Antibody side chains at the surface of a BrnT family toxin

The surface this antibody covers has a β-sheet at its center, where valine, isoleucine and phenylalanine side chains offer a nonpolar patch. Beside it lie a histidine-bearing helix from near the N-terminus and a C-terminal helix rich in arginine and lysine. The target is a BrnT family toxin from Chloroflexota, and the binder is an antibody Fv.

Target sequence: MKIEELEWDDQNIEHIAKHEVTPQEVEDVCFGLHISQRVGERRHVLSGQSSAGKYLNVVVERLGGQRFRPITAFEMSDNYKRTYKKRLRGKGGT

Starting antibody: VH: QVQLVQSGAEVKKPGASVKVSCKAFGYTFTDYTIHWVRQAPGQGLEWVGWIMPEFGLTNYAQKFQGRVTMTRDTSISTAYMELSRLRSDDTAVYYCARIRGPFSFNDDFPYWGQGTMVTVSS VL: DIQMTQSPSSVSASVGDRVTIACRASQSIINSLNWYQQRPGKAPQLLIYAASKLQSGVPSRFSGSGSGTDFTLTINSLQPEDFATYYCQQSYGLRATFGGGTKLEIK

Co-folded model of the target and the binder:
């Protein structure tokens, strides 16, 4: 999914800090390699890795065009990590 | 001890709506996704959708799009499923279930409510 | 969505028997397959998660196996309390789906 801009404020920065996630880690996922899935009219889950290799789900809300607001972010569960790795490699040769 | 306690049985006429509640105990309600699953008499389990309570994120089975609304009230640790424009084939037991780990979407369901019977008859 | 097909739809067996129940996914779900037991009038109870991991408190006569598309629940040495309906569920996608169920009846 193409993202050109993320809108940050004190509220969303403080919220993701509760999950031990920084704005830089969110930006690593949003502007880097990720998979995306829609979870509402304007909300999407972006799944990817930070530059340090941390596996993250990032929930964003579309503000208009390619401009988004991060709502929350948290580490992938072990189960979702397996799904993510498989989808990232395509069909995988199991 | 994790527990999900659902509202009591409902009898409705076709065309009405029903709202089933699921009150959570023994864990941080906002950390875990709740799934809704129904079972018509003598039939199998049918997935309806899920809600992540922290921000009210939802995902519904295609069959229920436009008829189901899942909400929550975080102040009382309660999830809701509302089904509108009821018809006789919506007669079922409706279960809420909680996923294993925090901050995830779909997983296994180690915890279930007791179920709520909804009967739709003319 | 990922379809889950269970077989058989019902099985008759005696106490002490070994029973095998199959579940097939319409696409690879790796090991994201969970098994539930449902006794009449009760909510489902988790037996097996991640294809083969036994849920806490579940007797060791239950076991799960498989990966990819084909999965099996095995019950060794059936007990009277094991006569119930069994469901598989995939947790690979964003949306869950259940198999059609297998009713295990006393012979």
């Amino acid at each position: 999914m193409k993202i050109e801009e993320l809108e940050w404020d004190d509220q969303n920065i403080e919220h993701i800090a509760k999950h031990e996630v920084t704005p830089q880690e969110v930006e690593d996922v949003c502007f880097g390699l990720h998979i995306s899935q829609r979870v509402g009219e304007r909300r999407h889950v972006l799944s990817g890795q930070s530059s340090a290799g941390k596996y993250l789900n990032v929930v964003v809300e579309r503000l208009g065009g390619q401009r988004f607001r991060p709502i929350t972010a948290f580490e992938m569960s072990d189960n979702y990590k397996r799904t993510y790795k498989k989808r990232l490699r395509g069909k995988g040769g199991t | 001890q994790v527990q999900l306690v659902q509202s009591g049985a409902e009898v409705k006429k076709p065309g009405a709506s029903v709202k089933v509640s699921c009150k959570a105990f023994g864990y941080t309600f906002t950390d875990y996704t709740i799934h809704w699953v129904r079972q018509a008499p003598g039939q199998g389990l049918e997935w309806v959708g899920w809600i992540m309570p922290e921000f009210g994120l939802t995902n519904y089975a295609q069959k229920f799009q436009g008829r189901v609304t899942m909400t929550r009230d975080t102040s009382i640790s309660t999830a809701y499923m509302e089904l509108s424009r009821l018809r006789s084939d919506d007669t079922a037991v409706y279960y809420c279930a909680r996923i294993r780990g925090p901050f995830s979407f779909n997983d296994d369901f180690p915890y279930w409510g007791q179920g709520t019977m909804v009967t739709v008859s003319s | 969505d990922i379809q889950m097909t269970q077989s058989p739809s019902s099985v008759s067996a005696s106490v002490g028997d070994r029973v095998t129940i199959a579940c097939r996914a319409s696409q690879s779900i790796i090991n994201s397959l969970n098994w539930y037991q449902q006794r009449p009038g009760k909510a489902p109870q988790l037996l097996i998660y991640a294809a083969s991991k036994l849920q806490s408190g579940v007797p060791s006569r239950f076991s799960g196996s498989g990966s990819g598309t084909d999965f099996t629940l095995t019950i060794n040495s059936l007990q009277p309390e094991d006569f119930a309906t069994y469901y598989c569920q995939q947790s690979y996608g964003l949306r869950a789906t259940f198999g059609g169920g297998t009713k295990l009846e006393i012979k």

All structures and outcomes here are computed rather than measured, with each change judged by how a structure prediction rates the interface. Residues are numbered sequentially along each chain, not by an antibody numbering scheme. Each mutant is built on and compared with the baseline, the best design so far, which at first is the starting antibody.

We begin with heavy-chain p.Phe103Leu and light-chain p.Ser32Asn. The phenylalanine rests against target His19 and Phe74, and the serine hydrogen-bonds to target Asn79. Predicted binding is greatly reduced. The complex cannot be modelled reliably, so there are no new contacts to read, and either change could be responsible.

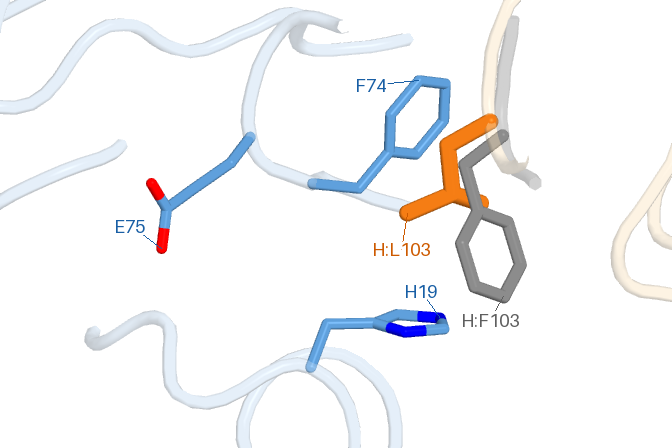
Heavy-chain p.Phe103Leu is laid onto the baseline pose near target His19, Phe74 and Glu75, with the old side chain gray, the new one orange and target residues blue. Throughout, dashed lines are the polar contacts of just the one model drawn; the text counts only contacts that most of the models share.

The next mutant pairs heavy-chain p.Leu57Met with light-chain p.Leu94Ile. Heavy-chain Leu57 lies against target Arg43 and Val59, while light-chain Leu94 meets target Gln37. The pair is strongly disfavored by the calculation, which finds no dependable placement. Both changes preserve nonpolar character, suggesting that shape matters at one or both sites.

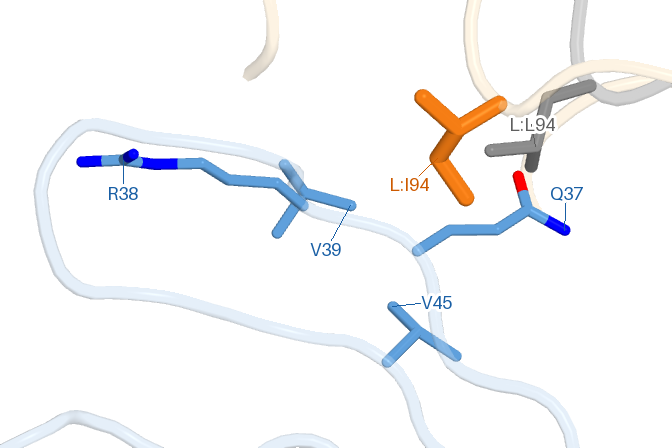
Light-chain p.Leu94Ile is shown with target Gln37, Arg38, Val39 and Val45.

Now combine heavy-chain p.Phe103Val with light-chain p.Leu94Gln, replacing the ring on target His19 and Phe74 and the leucine on target Gln37. This mutant underperforms badly in silico. Its binding geometry is uncertain; lost nonpolar surface is a plausible cause, but cannot be assigned to either position.

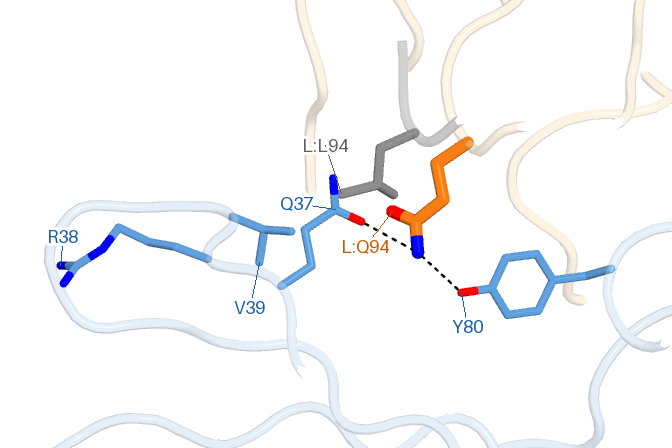
Light-chain p.Leu94Gln appears beside target Gln37, Arg38, Val39 and Tyr80.

Heavy-chain p.Leu57Asp, made alone, puts an acid where leucine contacts target Arg43 and Val59. It is computed to be highly unfavorable, and no trustworthy complex emerges. A nearby arginine does not guarantee a useful salt bridge. Leucine probably fits against the valine and the arginine's hydrocarbon stem, where a short, charged group would be costly to bury.

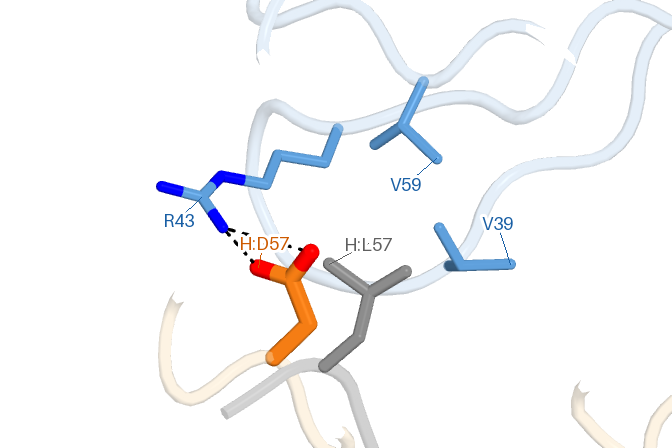
Heavy-chain p.Leu57Asp is drawn with target Val39, Arg43 and Val59.

Consider heavy-chain p.Glu54Arg with heavy-chain p.Phe103Tyr. The glutamate lies against target His15 and hydrogen-bonds to it, while the phenylalanine touches target His19 and Phe74. Predicted binding is sharply reduced. The arginine only grazes target His19, and the tyrosine scarcely reaches target Phe74 and Ser77. Neighbors shift too, with heavy-chain Phe55 leaving target His15 and Ile71. The charge reversal may unsettle this loop, though it is not tested alone.

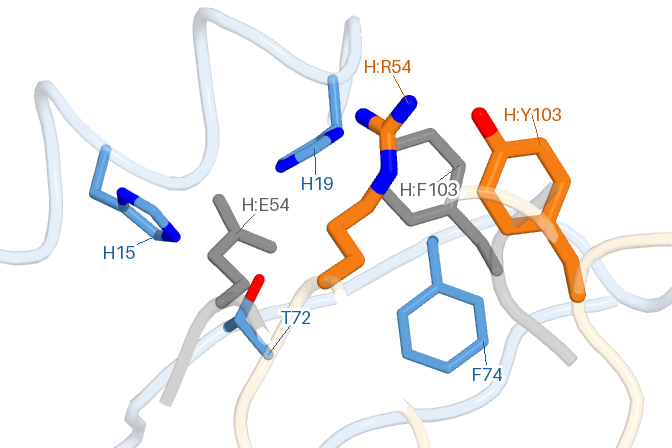
Heavy-chain p.Phe103Tyr and p.Glu54Arg are shown with target His15, His19, Thr72 and Phe74.

Heavy-chain p.Gly101Pro alters a CDR-H3 residue that has no consistent target contact. Predicted binding is improved, and this mutant becomes the baseline. The proline settles against target Ser77 and heavy-chain Asp107 now meets target Asn79, although heavy-chain Trp50 leaves target Val39. Proline restricts a backbone that glycine leaves flexible, so it may hold the loop in a suitable shape as well as adding contact.

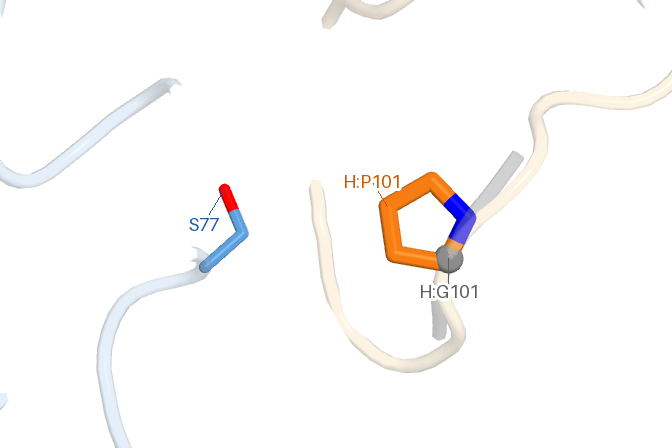
Heavy-chain p.Gly101Pro appears beside target Ser77.

Next come heavy-chain p.Leu57Tyr and light-chain p.Leu94Thr. In this baseline the heavy-chain leucine touches target Val39, Arg43 and Val59, and the light-chain leucine still meets target Gln37. The calculation strongly disfavors the mutant and yields no reliable arrangement. Tyrosine may be too bulky for its site, or threonine too short and polar.

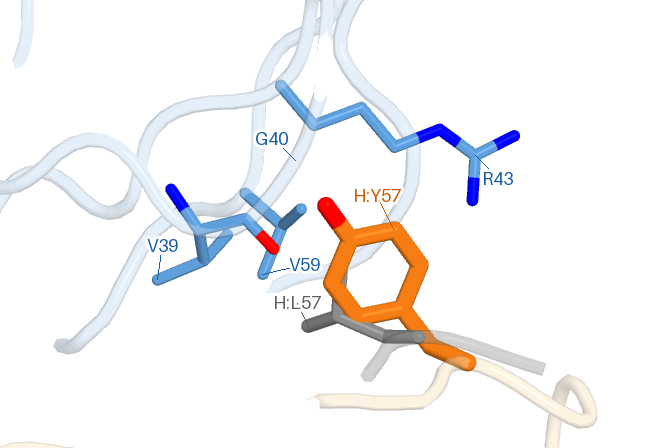
Heavy-chain p.Leu57Tyr is drawn with target Val39, Gly40, Arg43 and Val59.

Heavy-chain p.Asp107Glu and p.Asp108Pro change adjacent CDR-H3 residues. The first aspartate contacts target Asn79, while the second has no persistent target partner. The mutant outperforms the baseline in silico, and both changes are carried forward. The glutamate hydrogen-bonds to target Ser77 and Asn79, the proline makes no steady contact, and light-chain Tyr92 gains contact with target Arg87. Longer reach, a stiffer loop or both could explain the gain.

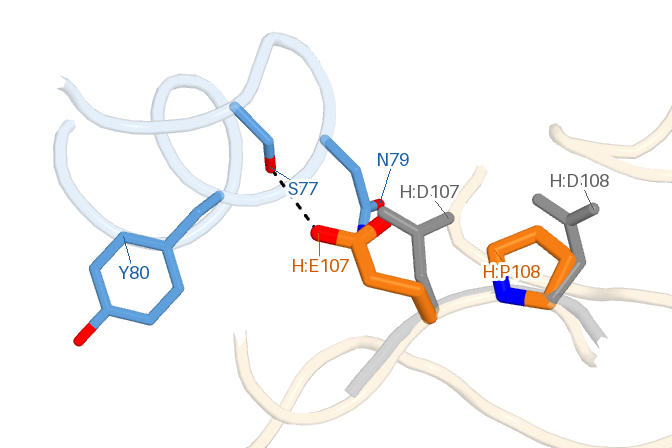
Heavy-chain p.Asp107Glu and p.Asp108Pro are shown with target Ser77, Asn79 and Tyr80.

Another mutant joins heavy-chain p.Phe55Val to light-chain p.Ser28Asp. The phenylalanine covers target His15, Ile71 and Thr72 and has a backbone hydrogen bond to target Arg43; the serine just brushes target Lys86. The pair is computed to be favorable and enters the baseline. Valine retains contact with target Ile71 and Thr72, aspartate forms a salt bridge with target Lys86, and heavy-chain Glu54 gains hydrogen bonds to target His19 and Thr72. The smaller valine may give that glutamate room, but its contribution cannot be separated from the new charge pair.

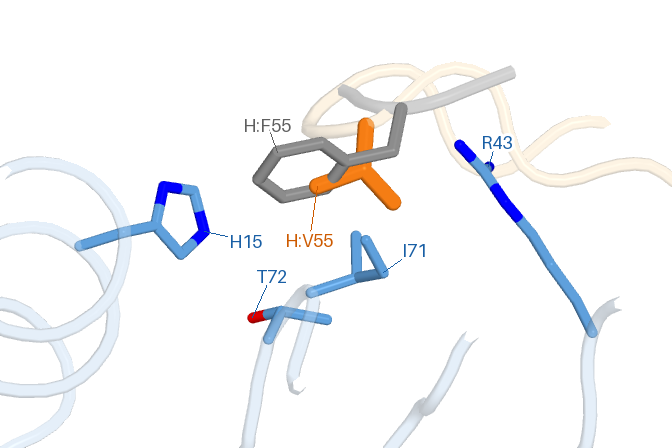
Heavy-chain p.Phe55Val appears with target His15, Arg43, Ile71 and Thr72.

Take heavy-chain p.Gly56Gln and p.Glu107Tyr together. The glycine lightly touches target Arg43, while the glutamate hydrogen-bonds to target Ser77 and rests on target Asn79. Predicted binding is reduced. Glutamine adds little contact, and tyrosine lies against the glutamate's partners without the hydrogen bond. Heavy-chain Asn106 also loses its backbone hydrogen bond to target Asn79. The ring may disrupt this polar network, although replacing glycine could also strain CDR-H2.

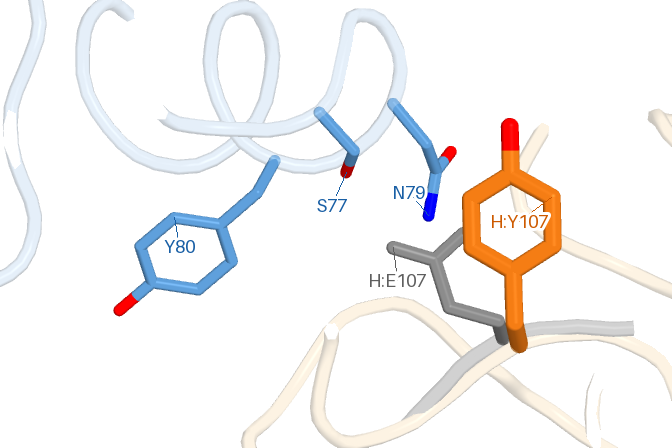
Heavy-chain p.Glu107Tyr is drawn beside target Ser77, Asn79 and Tyr80.

Heavy-chain p.Phe105Tyr is paired with light-chain p.Asp28Lys. The phenylalanine nestles among target Val45, Asn57, Phe74 and Tyr80, and the aspartate pairs with target Lys86. This mutant is disfavored by the calculation. Tyrosine keeps the same neighbors, but the new lysine has no stable contact and the salt bridge disappears. Repulsion from the basic helix and the cost of burying a hydroxyl are both plausible reasons.

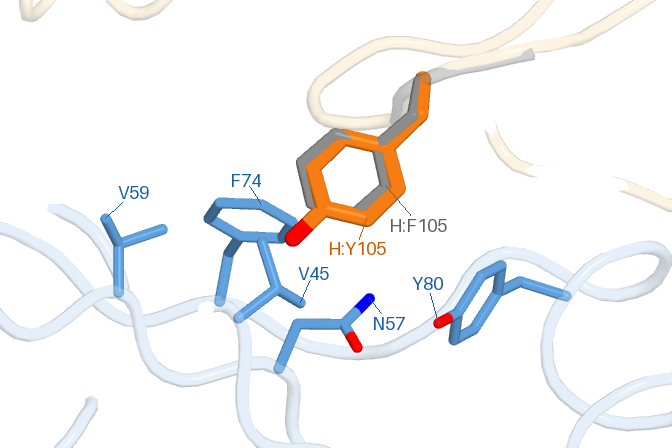
Heavy-chain p.Phe105Tyr is shown among target Val45, Asn57, Val59, Phe74 and Tyr80.

Heavy-chain p.Phe103Asn and light-chain p.Asp28Ser replace the ring on target His19 and Phe74 and the acid on target Lys86. Predicted binding is essentially unchanged, so the baseline stays. Asparagine keeps contact with target Phe74, and serine only skims target Lys86. Unless the changes offset each other, neither the ring nor the salt bridge seems essential in this background.

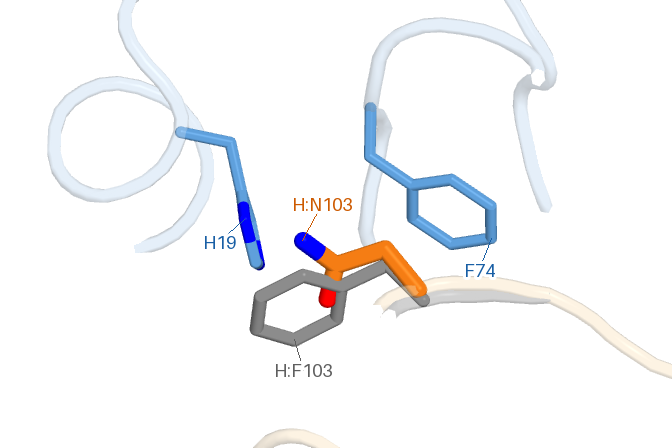
Heavy-chain p.Phe103Asn appears with target His19 and Phe74.

Heavy-chain p.Phe103Gln changes that same ring on target His19 and Phe74 by itself. It is computed to be about neutral and is not kept. Glutamine reaches both residues, although heavy-chain Glu54 loses hydrogen bonds to target His15 and Thr72. A polar side chain can apparently stand in for the aromatic one here.

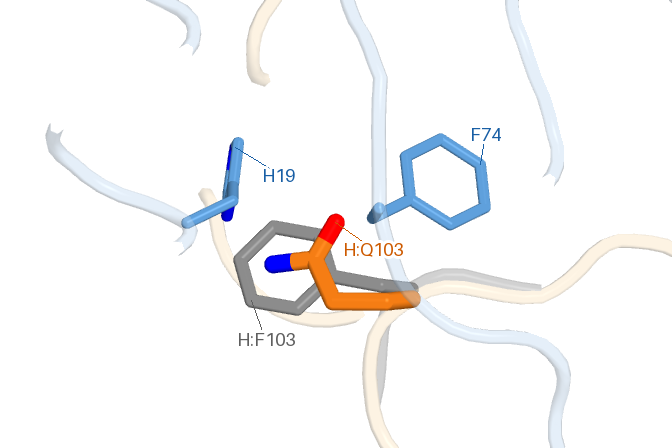
Heavy-chain p.Phe103Gln is drawn with target His19 and Phe74.

Now heavy-chain p.Phe105Tyr accompanies light-chain p.Leu94Tyr. The phenylalanine contacts target Val45, Asn57, Phe74 and Tyr80, and the leucine contacts target Gln37. The mutant underperforms in silico. Light-chain Tyr94 spreads over target Gln37, Val45 and Tyr80, hydrogen-bonding to the last, while heavy-chain Tyr105 loses contact with target Tyr80. The new rings may compete for space. Both mutants carrying heavy-chain Tyr105 fall behind, which casts suspicion on its hydroxyl without isolating it.

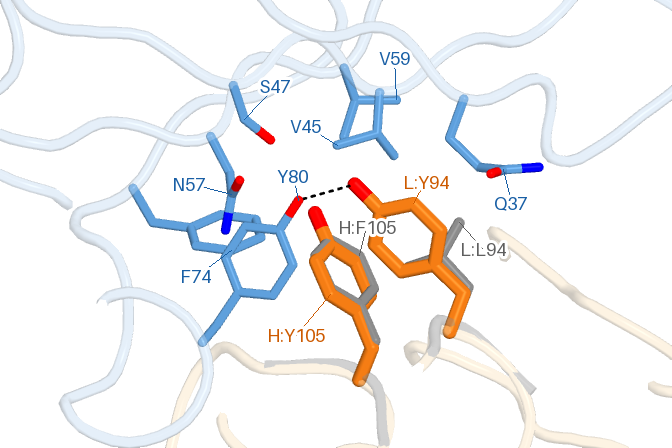
Heavy-chain p.Phe105Tyr and light-chain p.Leu94Tyr are shown with target Gln37, Val45, Asn57, Phe74 and Tyr80.

Heavy-chain p.Phe103Tyr adds a hydroxyl to the ring on target His19 and Phe74, while light-chain p.Tyr92Phe removes one from the ring on target Thr83, Lys86 and Arg87. The calculation shows no clear preference, and the baseline stands. Both rings keep their partners, and light-chain Phe92 adds a backbone hydrogen bond to target Arg87. Neither hydroxyl appears to matter much, which points toward heavy-chain p.Glu54Arg in the earlier pairing with p.Phe103Tyr, although the background differs.

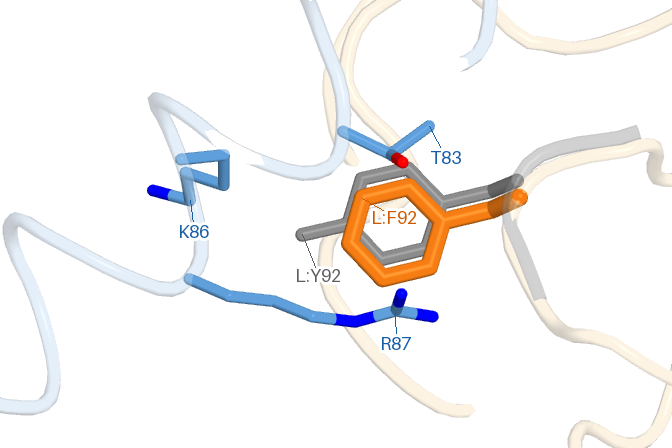
Light-chain p.Tyr92Phe appears beside target Thr83, Lys86 and Arg87.

Heavy-chain p.Thr58Tyr and light-chain p.Gly93Trp replace a threonine that grazes target Val39 and a glycine with no regular contact. Predicted binding is about unchanged, and neither change is kept. Tyrosine meets target Gly40, with a hydrogen bond between their backbones, and tryptophan covers target Tyr80, Thr83, Tyr84 and Arg87. Losses elsewhere may cancel these gains: heavy-chain Pro101 leaves target Ser77, and light-chain Asn31 loses its hydrogen bond to target Arg82.

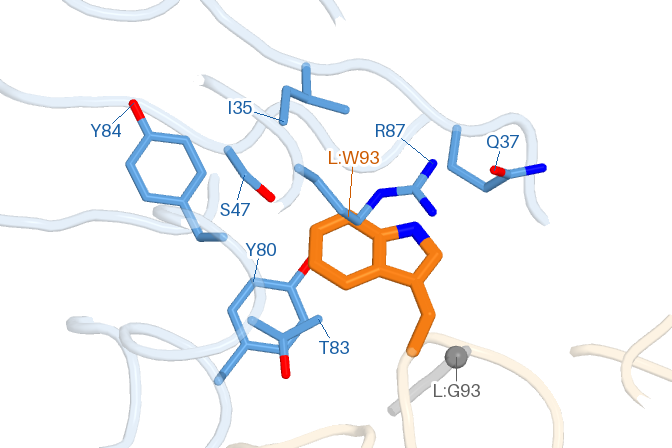
Light-chain p.Gly93Trp is drawn with target residues including Tyr80, Thr83, Tyr84 and Arg87.

The best design of the series carries heavy-chain p.Phe55Val, p.Gly101Pro, p.Asp107Glu and p.Asp108Pro with light-chain p.Ser28Asp. It far outperforms the starting antibody in silico, and its interface is predicted with confidence.

Final antibody: VH: QVQLVQSGAEVKKPGASVKVSCKAFGYTFTDYTIHWVRQAPGQGLEWVGWIMPEVGLTNYAQKFQGRVTMTRDTSISTAYMELSRLRSDDTAVYYCARIRPPFSFNEPFPYWGQGTMVTVSS VL: DIQMTQSPSSVSASVGDRVTIACRASQDIINSLNWYQQRPGKAPQLLIYAASKLQSGVPSRFSGSGSGTDFTLTINSLQPEDFATYYCQQSYGLRATFGGGTKLEIK

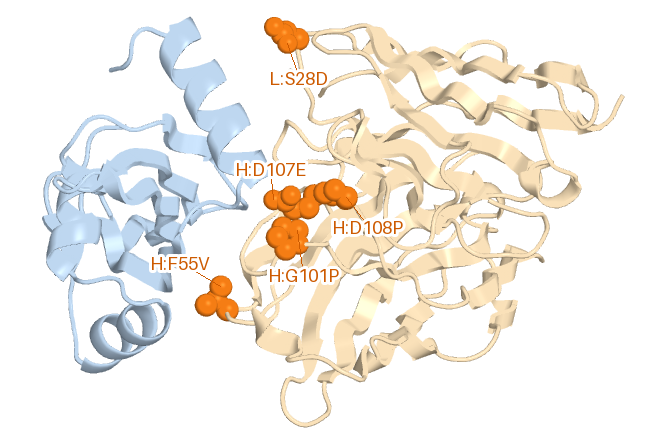
The whole final complex shows the target in pale blue and the antibody in pale orange, with side chains that differ from the start as orange spheres.

On the target's sheet, the predictions favor closely fitting nonpolar side chains: heavy-chain Leu57 against target Val39, Arg43 and Val59, heavy-chain Phe105 among target Val45, Asn57, Phe74 and Tyr80, and light-chain Leu94 on target Gln37. Every mutant altering these positions is disfavored, though only heavy-chain Leu57 is changed alone. Near target His15 and His19, the preferred arrangement is a hydrogen-bonding heavy-chain Glu54 beside a compact Val55.

Around target Ser77 and Asn79, the predictions favor a proline-containing CDR-H3 with polar partners such as heavy-chain Ser104 and Glu107; heavy-chain Pro101 is the one gain shown in isolation. Along the basic helix, they accept either tyrosine or phenylalanine at light-chain position 92 and aspartate or serine at light-chain position 28. Heavy-chain position 103 is permissive in the final background.

The calculations argue most directly against aspartate at heavy-chain position 57. From paired changes, they also caution against positive charge at heavy-chain position 54 or light-chain position 28, and against tyrosine at heavy-chain positions 105 and 107. They favor preserving the nonpolar fit and the neighboring hydrogen bonds, and do not reliably reward extra bulk.